Engineer: A leucine in one of the target's loops sits among several of the binder's side chains. The target is a bacterial Uma2 family endonuclease, and the binder is a nanobody, numbered sequentially along its chain.

Target: MSTAARPLPYMPTFLNEASMAKFSTARYDRIVETGLLTPEDNVELLENYVVLKMSKNPAHDGTALRVRKRLTRALSPGWDIREQGTLALSDSRPEPDFSVVREDPSDYTTRHPTATDTALVIEIANTSIQRDKARIYARAGLVCYWIVNLEDRRIEVHTQPSGPGDSPAYASVQTFAPGDTVPLVLDGATVAAIPAADLLP

Starting nanobody: EVQLQESGGGLVQAGGSLRLSCAASGRTSGIRIMGWFRQAPGKEREFVAEISTSNGNTYYADSVKGRFTISRDNAKNTVYLQMNSLKPEDTAVYYCAALDISITVRSYWGQGTQVTVSS

This is the structural model for those sequences.
């Protein structure tokens, strides 16, 4: 029996459920797998809600190119980079701009990586939704989460996730501005130091 | 705002057939998925079938595969559920649902139509 403390679904006659699209991960996975939703729908599942992904623009895409180049240079054997690949979390199917995951014999053609498969997630954005994603990633125990904040021109590195609980969060947030160097840490070892100016437009 | 109106429910003998209809009205241009759920007394609402309004792909619950067929008439913003070989365990209130993907992502539900299958 579930121990959920969630409010019951409200379906009173004077309210409708038009405000939010709540999906189980199983329903979401089936709808994606069967093609009822396609990449063109530009959605992801966050805390059981189907939400629109952020629009992409030249600043986002140019930053993504810079991040890809630097990650590719820095990555050691045993790790792979995924771009916009789905992570399988208990209540979410986020599609972060980048994730660094452990190599899988099938290259993840038979399953999505989980938080324990993942050493780093990177989101390029400048909205409050990235802060909501921090909660999701911290709940999942994802060890390192970067927000490449285009609006403020800084990189936020979130570490020490709390794991599951009522108020999941990262205990440490370090910020890096142009002029600073961002450590790329995989499994507790710094494998590269990347000038923040190389990632920020 | 989207409104969904179900019709076609009723009483039928086991082994019989019914066809449910769900008409969508209002701002329907963002609807990407329409489908059917059902709820028997004392049970949780469960998925029955869904169809994409853009490419026609379908998905069915295991309990209805081979017996139920979902189809659509996009010109009329209407989906149908053809229910064949009905069983007493299909007795439920059947709800139409729609997923709207436009400026925001929203779900809409109809008020439901009763299907009763007598043995």
């Amino acid at each position: 029996m579930s121990t959920a403390a969630r409010p019951l679904p409200y379906m009173p006659t004077f309210l409708n459920e038009a405000s939010m699209a709540k999906f189980s991960t199983a329903r979401y996975d089936r709808i994606v797998e069967t093609g009822l939703l396609t990449p063109e729908d530009n959605v992801e599942l966050l805390e059981n809600y189907v939400v629109l992904k952020m629009s992409k623009n030249p600043a986002h895409d140019g930053t993504a190119l810079r991040v890809r180049k630097r990650l590719t240079r820095a990555l050691s054997p045993g790790w792979d980079i995924r771009e916009q690949g789905t992570l399988a979390l208990s209540d979410s199917r986020p599609e972060p701009d980048f994730s660094v995951v452990r190599e899988d014999p099938s290259d993840y053609t038979t399953r999505h990586p989980t938080a324990t498969d993942t050493a780093l997630v990177i989101e390029i954005a400048n909205t409050s939704i990235q802060r909501d994603k921090a909660r999701i990633y911290a709940r999942a125990g994802l060890v390192c989460y970067w927000i490449v904040n285009l609006e403020d021109r800084r990189i936020e590195v979130h570490t020490q996730p709390s794991g599951p609980g009522d108020s999941p969060a990262y205990a440490s947030v370090q910020t890096f501005a142009p002029g600073d160097t961002v450590p790329l840490v995989l499994d507790g070892a710094t494998v590269a130091a990347i000038p923040a100016a190389d990632l920020l437009p | 705002e989207v409104q969904l109106q179900e019709s076609g429910g009723g009483l039928v003998q086991a082994g019989g057939s019914l066809r449910l209809s769900c008409a969508a009205s209002g701002r329907t241009s963002g609807i990407r998925i329409m489908g059917w759920f059902r709820q028997a007394p004392g049970k949780e609402r469960e998925f029955v079938a869904e169809i994409s309004t853009s490419n026609g792909n379908t998905y069915y619950a295991d309990s209805v595969k081979g017996r139920f067929t979902i189809s659509r008439d996009n010109a009329k913003n209407t989906v149908y559920l053809q229910m064949n070989s009905l069983k007493p365990e299909d007795t439920a209130v059947y709800y139409c649902a729609a997923l709207d993907i436009s400026i925001t992502v929203r779900s809409y539900w109809g008020q439901g139509t009763q299907v009763t299958v007598s043995s």

How do they meet?

Analyst: Every structure and binding effect here is a prediction; none is measured. That leucine is target L36, met by the binder's I33, S52 and N57. Binder R32 and E50 form salt bridges with target D41 and R27, while CDR3 covers target F23, V43 and the strand from V50 to L52. This design is the baseline until a variant improves on it.

Engineer: T58N/I101V: keep or toss, binding-wise?

Analyst: Toss; predicted binding is far worse, with no reliable pose. Binder I101 in CDR3 rests against target D41 and V43, while T58 in CDR2 only grazes L36. Valine is a carbon smaller and may leave a gap, but the two effects can't be separated.

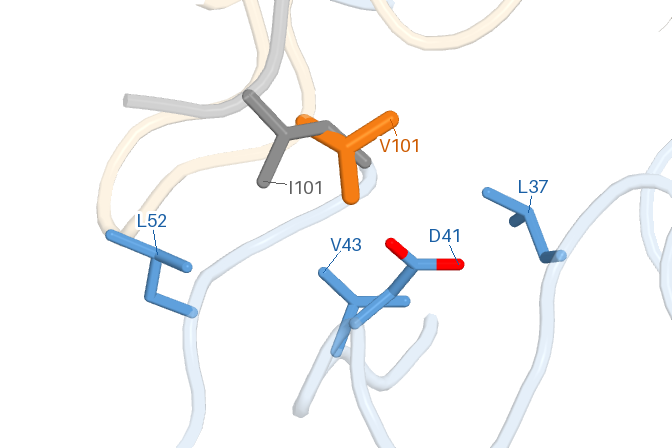
I101V near target D41 and V43, with the old side chain gray, the new one orange and target residues blue. The close-ups each come from a single predicted structure, whose polar contacts are dashed; the text goes by what most predictions agree on, which may be fewer bonds.

Engineer: True or false: I51V/L99F strengthens binding to the target.

Analyst: False; modelled binding gets much weaker, and the pose is uncertain. Binder I51 in CDR2 hardly reaches target L36, whereas L99 in CDR3 lies against target F23. A rigid ring may fit there less well than leucine, though trimming I51 could also matter.

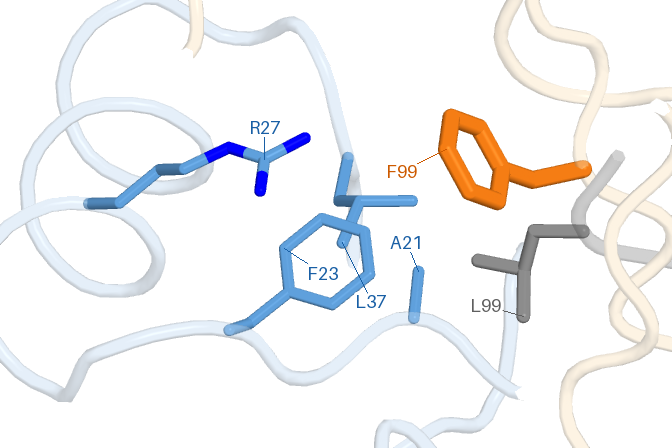
L99F beside target F23, R27 and L37.

Engineer: Hypothetically, would Y59W/S107F make this binder worse or better?

Analyst: Neither, by the prediction, so the baseline stays. In CDR2, tryptophan gives up Y59's hydrogen bond to target R30 but spreads across R27, R30, I31, T34 and L36. In CDR3, F107 meets target A21 just as serine does. Binder N57 gains contact with target G35, and framework F37 loses R27. The gains and losses may cancel.

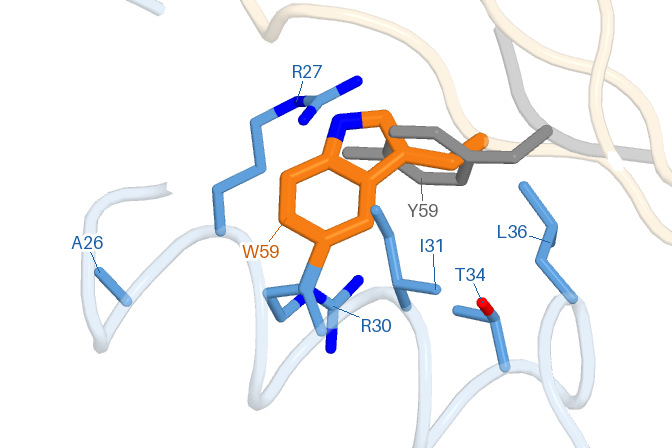
Y59W with target R27, R30, I31, T34 and L36.

Engineer: Tag the I51W/N57V variant: better, worse or tie.

Analyst: Far worse in the model, with no dependable pose. Binder N57 in CDR2 hydrogen-bonds to the backbone of target T34 and leans on L36. A valine side chain can't make that bond. Tryptophan also adds bulk at binder position 51, which scarcely meets the target, so it might distort the nanobody itself.

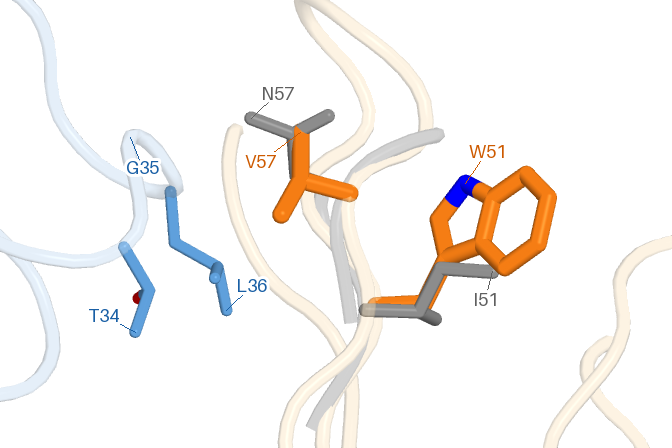
N57V and I51W near target T34, G35 and L36.

Engineer: Keep or toss E50L/I51F?

Analyst: Toss; computed binding worsens. Binder position 50 in CDR2 trades its salt bridge with target R27 for nonpolar contact with I31 and L36, and F51 still only brushes L36. The pose shifts: binder Y59 gains target L36, but I33 loses I31 and F37 loses R27. The new packing seems a poor substitute for the charge pair, though F51 may contribute.

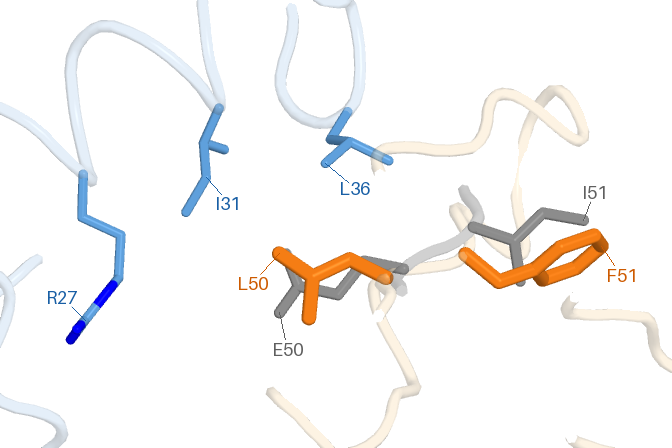
E50L and I51F with target R27, I31 and L36.

Engineer: True or false: Y59S/T104D strengthens binding.

Analyst: True; predicted binding improves, and this becomes the baseline. Serine at binder position 59 keeps contact with target T34 but loses R30, hydrogen bond included. Binder N57 now touches target G35 and bonds to its backbone. In CDR3, position 104 goes from grazing target L52 to grazing N16. The smaller serine may let CDR2 settle closer, but neither replacement is isolated.

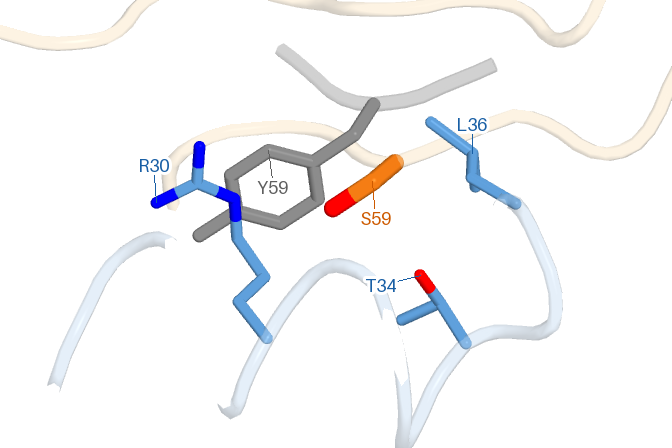
Y59S beside target R30, T34 and L36.

Engineer: Would I33F/R106L make the binder worse or better?

Analyst: Much worse, as modelled, without a trustworthy pose. Binder I33 in CDR1 nestles among target I31, L36 and L37, where phenylalanine may be too large. Binder R106 in CDR3 rests on target S19, and leucine removes its charge and reach. Either could be responsible.

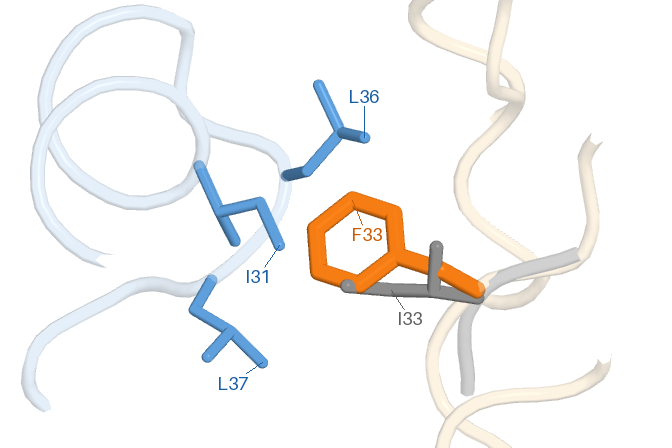
I33F against target I31, L36 and L37.

Engineer: Better, worse or tie for S52I/S107E?

Analyst: Worse by a wide predicted margin, and no clear pose emerges. Binder S52 in CDR2 sits against target L36, so branched isoleucine could crowd it. Binder S107 now only skims target M20 and A21, and glutamate would bring a charge beside those nonpolar residues.

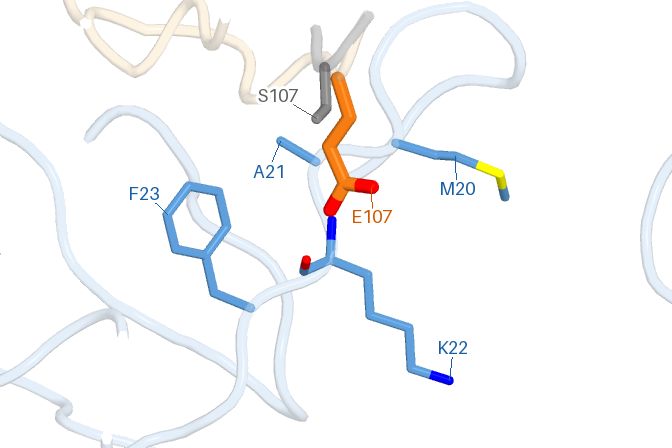
S107E near target M20, A21 and K22.

Engineer: S52M/I103M: keep or toss?

Analyst: Toss; expected binding drops sharply, and the binder's placement is uncertain. Methionine is flexible, but still needs much more room than binder S52 takes against target L36. Binder I103 in CDR3 has only a faint contact with target L52, so crowding at L36 is my likelier suspect.

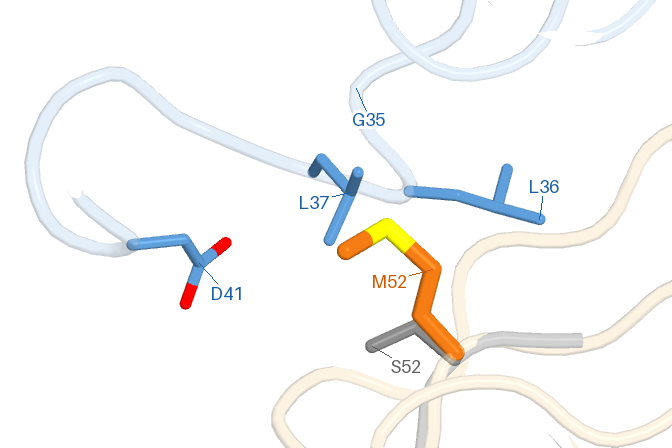
S52M beside target G35, L36 and L37.

Engineer: True or false: E50R/I103L strengthens binding.

Analyst: False; computed binding is far weaker, with no credible pose. In this baseline, binder E50 pairs with both target R27 and R30. Arginine would turn that attraction into repulsion. That seems a stronger explanation than I103L, a mild change at the fringe of target L52.

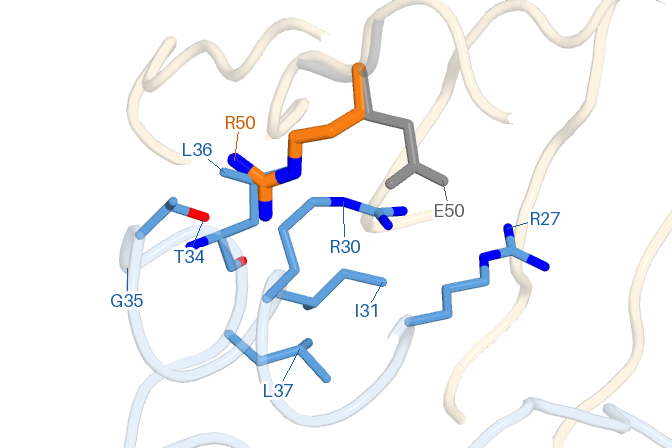
E50R near target R27, R30 and I31.

Engineer: Suppose we take T53W/S59Y. Worse or better?

Analyst: Far worse in the prediction, and the pose is unresolved. Binder S59 touches target T34, while T53 in CDR2 has no lasting target contact. Tyrosine at 59 is compatible with the starting pose, so I suspect the tryptophan disturbs the loop, although the contacts don't show how.

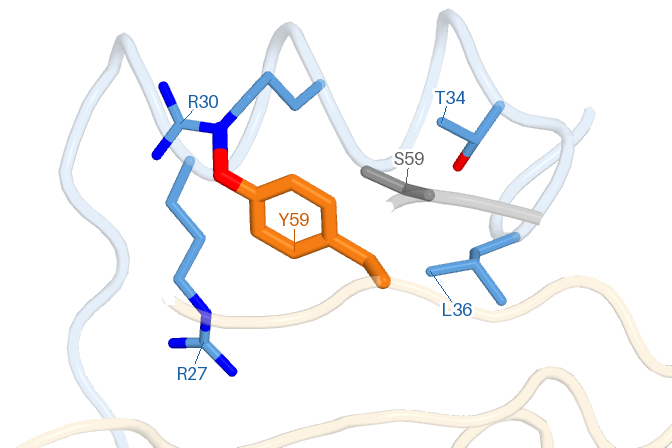
S59Y with target R27, R30 and T34.

Engineer: Which tag fits S52F/L99F: better, worse or tie?

Analyst: Worse; the modelled loss is large, with no convincing pose. Rings replace binder S52 at target L36 and binder L99 at target F23. Each larger residue at 52 accompanies a steep decline, suggesting tight space, but L99F also appears in an earlier steep decline, so the blame stays unassigned.

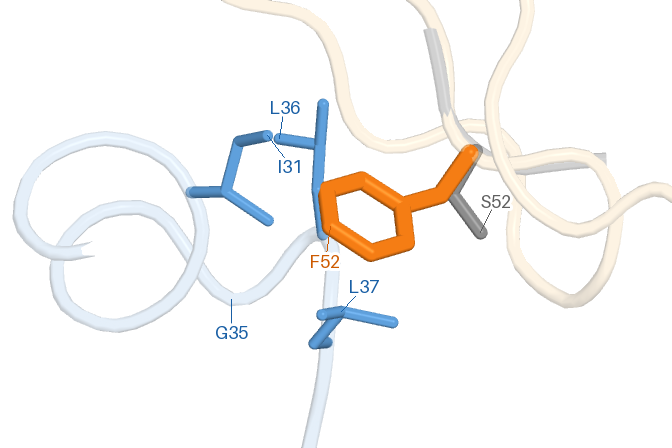
S52F near target I31, G35, L36 and L37.

Engineer: For binding, keep or toss R32G/R106Y?

Analyst: Toss; predicted binding falls a long way, leaving the pose in doubt. Glycine can't keep binder R32's salt bridge to target D41 and may loosen CDR1. Tyrosine replaces binder R106 beside target S19, so the nanobody also loses positive charge in CDR3.

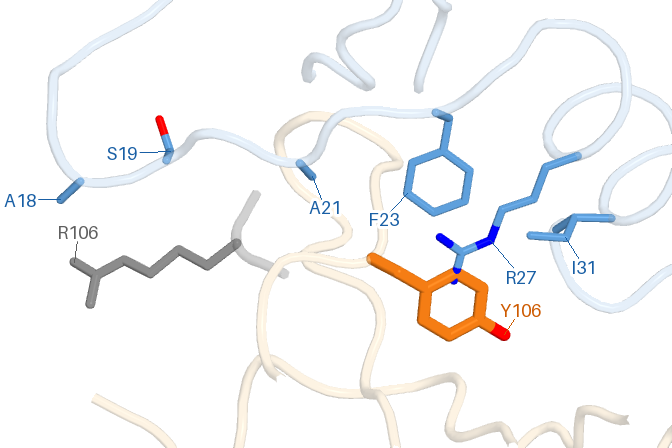
R106Y near target A18, S19 and A21.

Engineer: True or false: G30S/I103S strengthens binding.

Analyst: True; modelled binding improves, giving a new baseline. Binder position 30 in CDR1 has no persistent target contact before or after, and S103 skims target L52 just as isoleucine does. The contacts don't explain the gain.

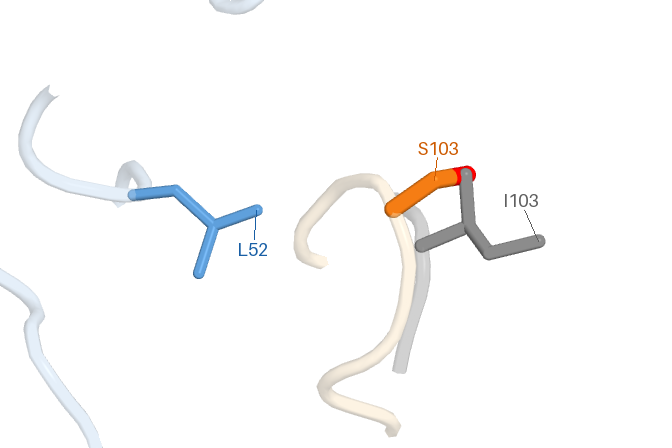
I103S beside target L52.

Engineer: Hypothetically, would S54R/S102G make things worse or better?

Analyst: Better, by the prediction, and both carry into the baseline. Binder S54 in CDR2 has no steady partner, whereas arginine reaches target E40 and D41 and forms salt bridges. Binder position 102 in CDR3 brushes target L52 either way. Matching the acidic patch is the plausible cause, though glycine's flexibility may help too.

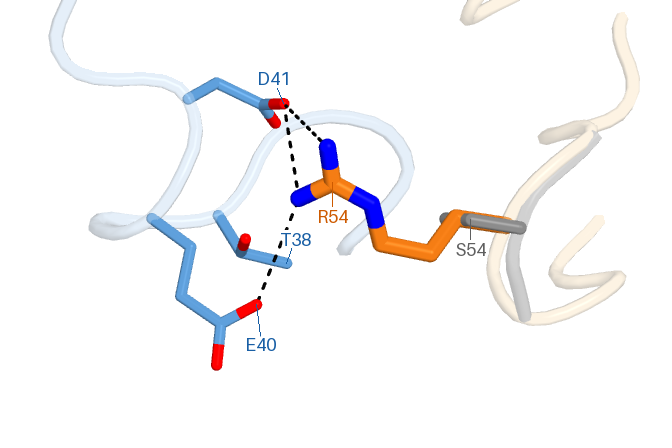
S54R with target T38, E40 and D41.

Engineer: Tag I51D/R106K: better, worse or tie.

Analyst: Much worse as computed, with no reliable pose. Binder I51 only grazes target L36, and R106 now only grazes S19 and A21, so these contacts explain little. Position 51 usually points into a nanobody's core, where aspartate would be costly. Lysine keeps the charge at 106, but can't be cleared.

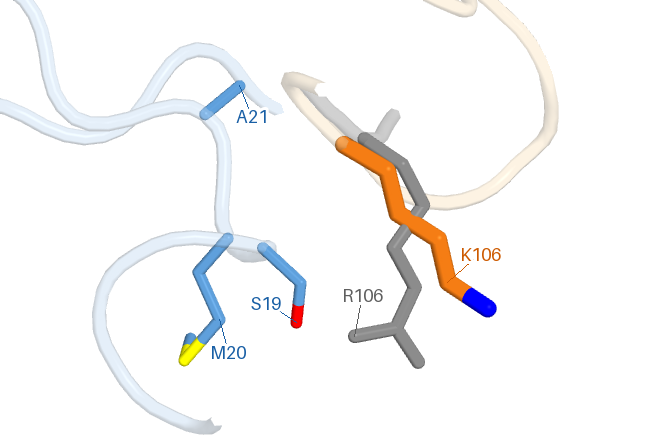
R106K near target S19, M20 and A21.

Engineer: Which design comes out best overall?

Analyst: The one carrying G30S/S54R/Y59S/S102G/I103S/T104D. Its predicted binding is far better than the start's, and its interface is modelled with confidence.

Final nanobody: EVQLQESGGGLVQAGGSLRLSCAASGRTSSIRIMGWFRQAPGKEREFVAEISTRNGNTSYADSVKGRFTISRDNAKNTVYLQMNSLKPEDTAVYYCAALDIGSDVRSYWGQGTQVTVSS

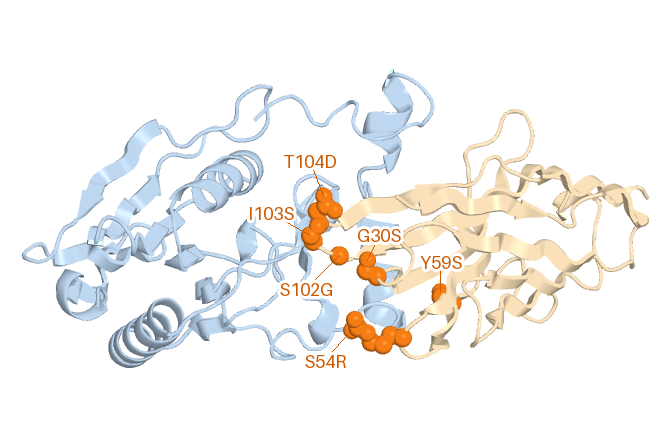
The whole final complex, with the target pale blue, the binder pale orange and side chains that differ from the start as orange spheres.

Engineer: What does this target want from a binder?

Analyst: The predictions favor a close fit around target L36, with matched charges on either side. Around that leucine, they favor the binder's aliphatic I33 and small S52, with N55 and N57 bonding to the target backbone at G35 and T34. Acidic binder E50 answers target R27 and R30, which framework F37 and F47 also touch. Basic binder R32 meets target D41, and R54 meets both E40 and D41. In CDR3, aliphatic L99, I101 and V105 cover target F23, V43 and the V50 to L52 strand, respectively. Serine suffices at binder position 59, and small or polar residues suit 102 to 104.

The predictions disfavor extra bulk at binder positions 33, 52 and 99, removing the charge at 32 or 50, and losing N57's amide. Every variant altering binder I51 or R106 also fares worse, despite their modest contacts. Because the replacements all come in pairs, each of these preferences remains an inference.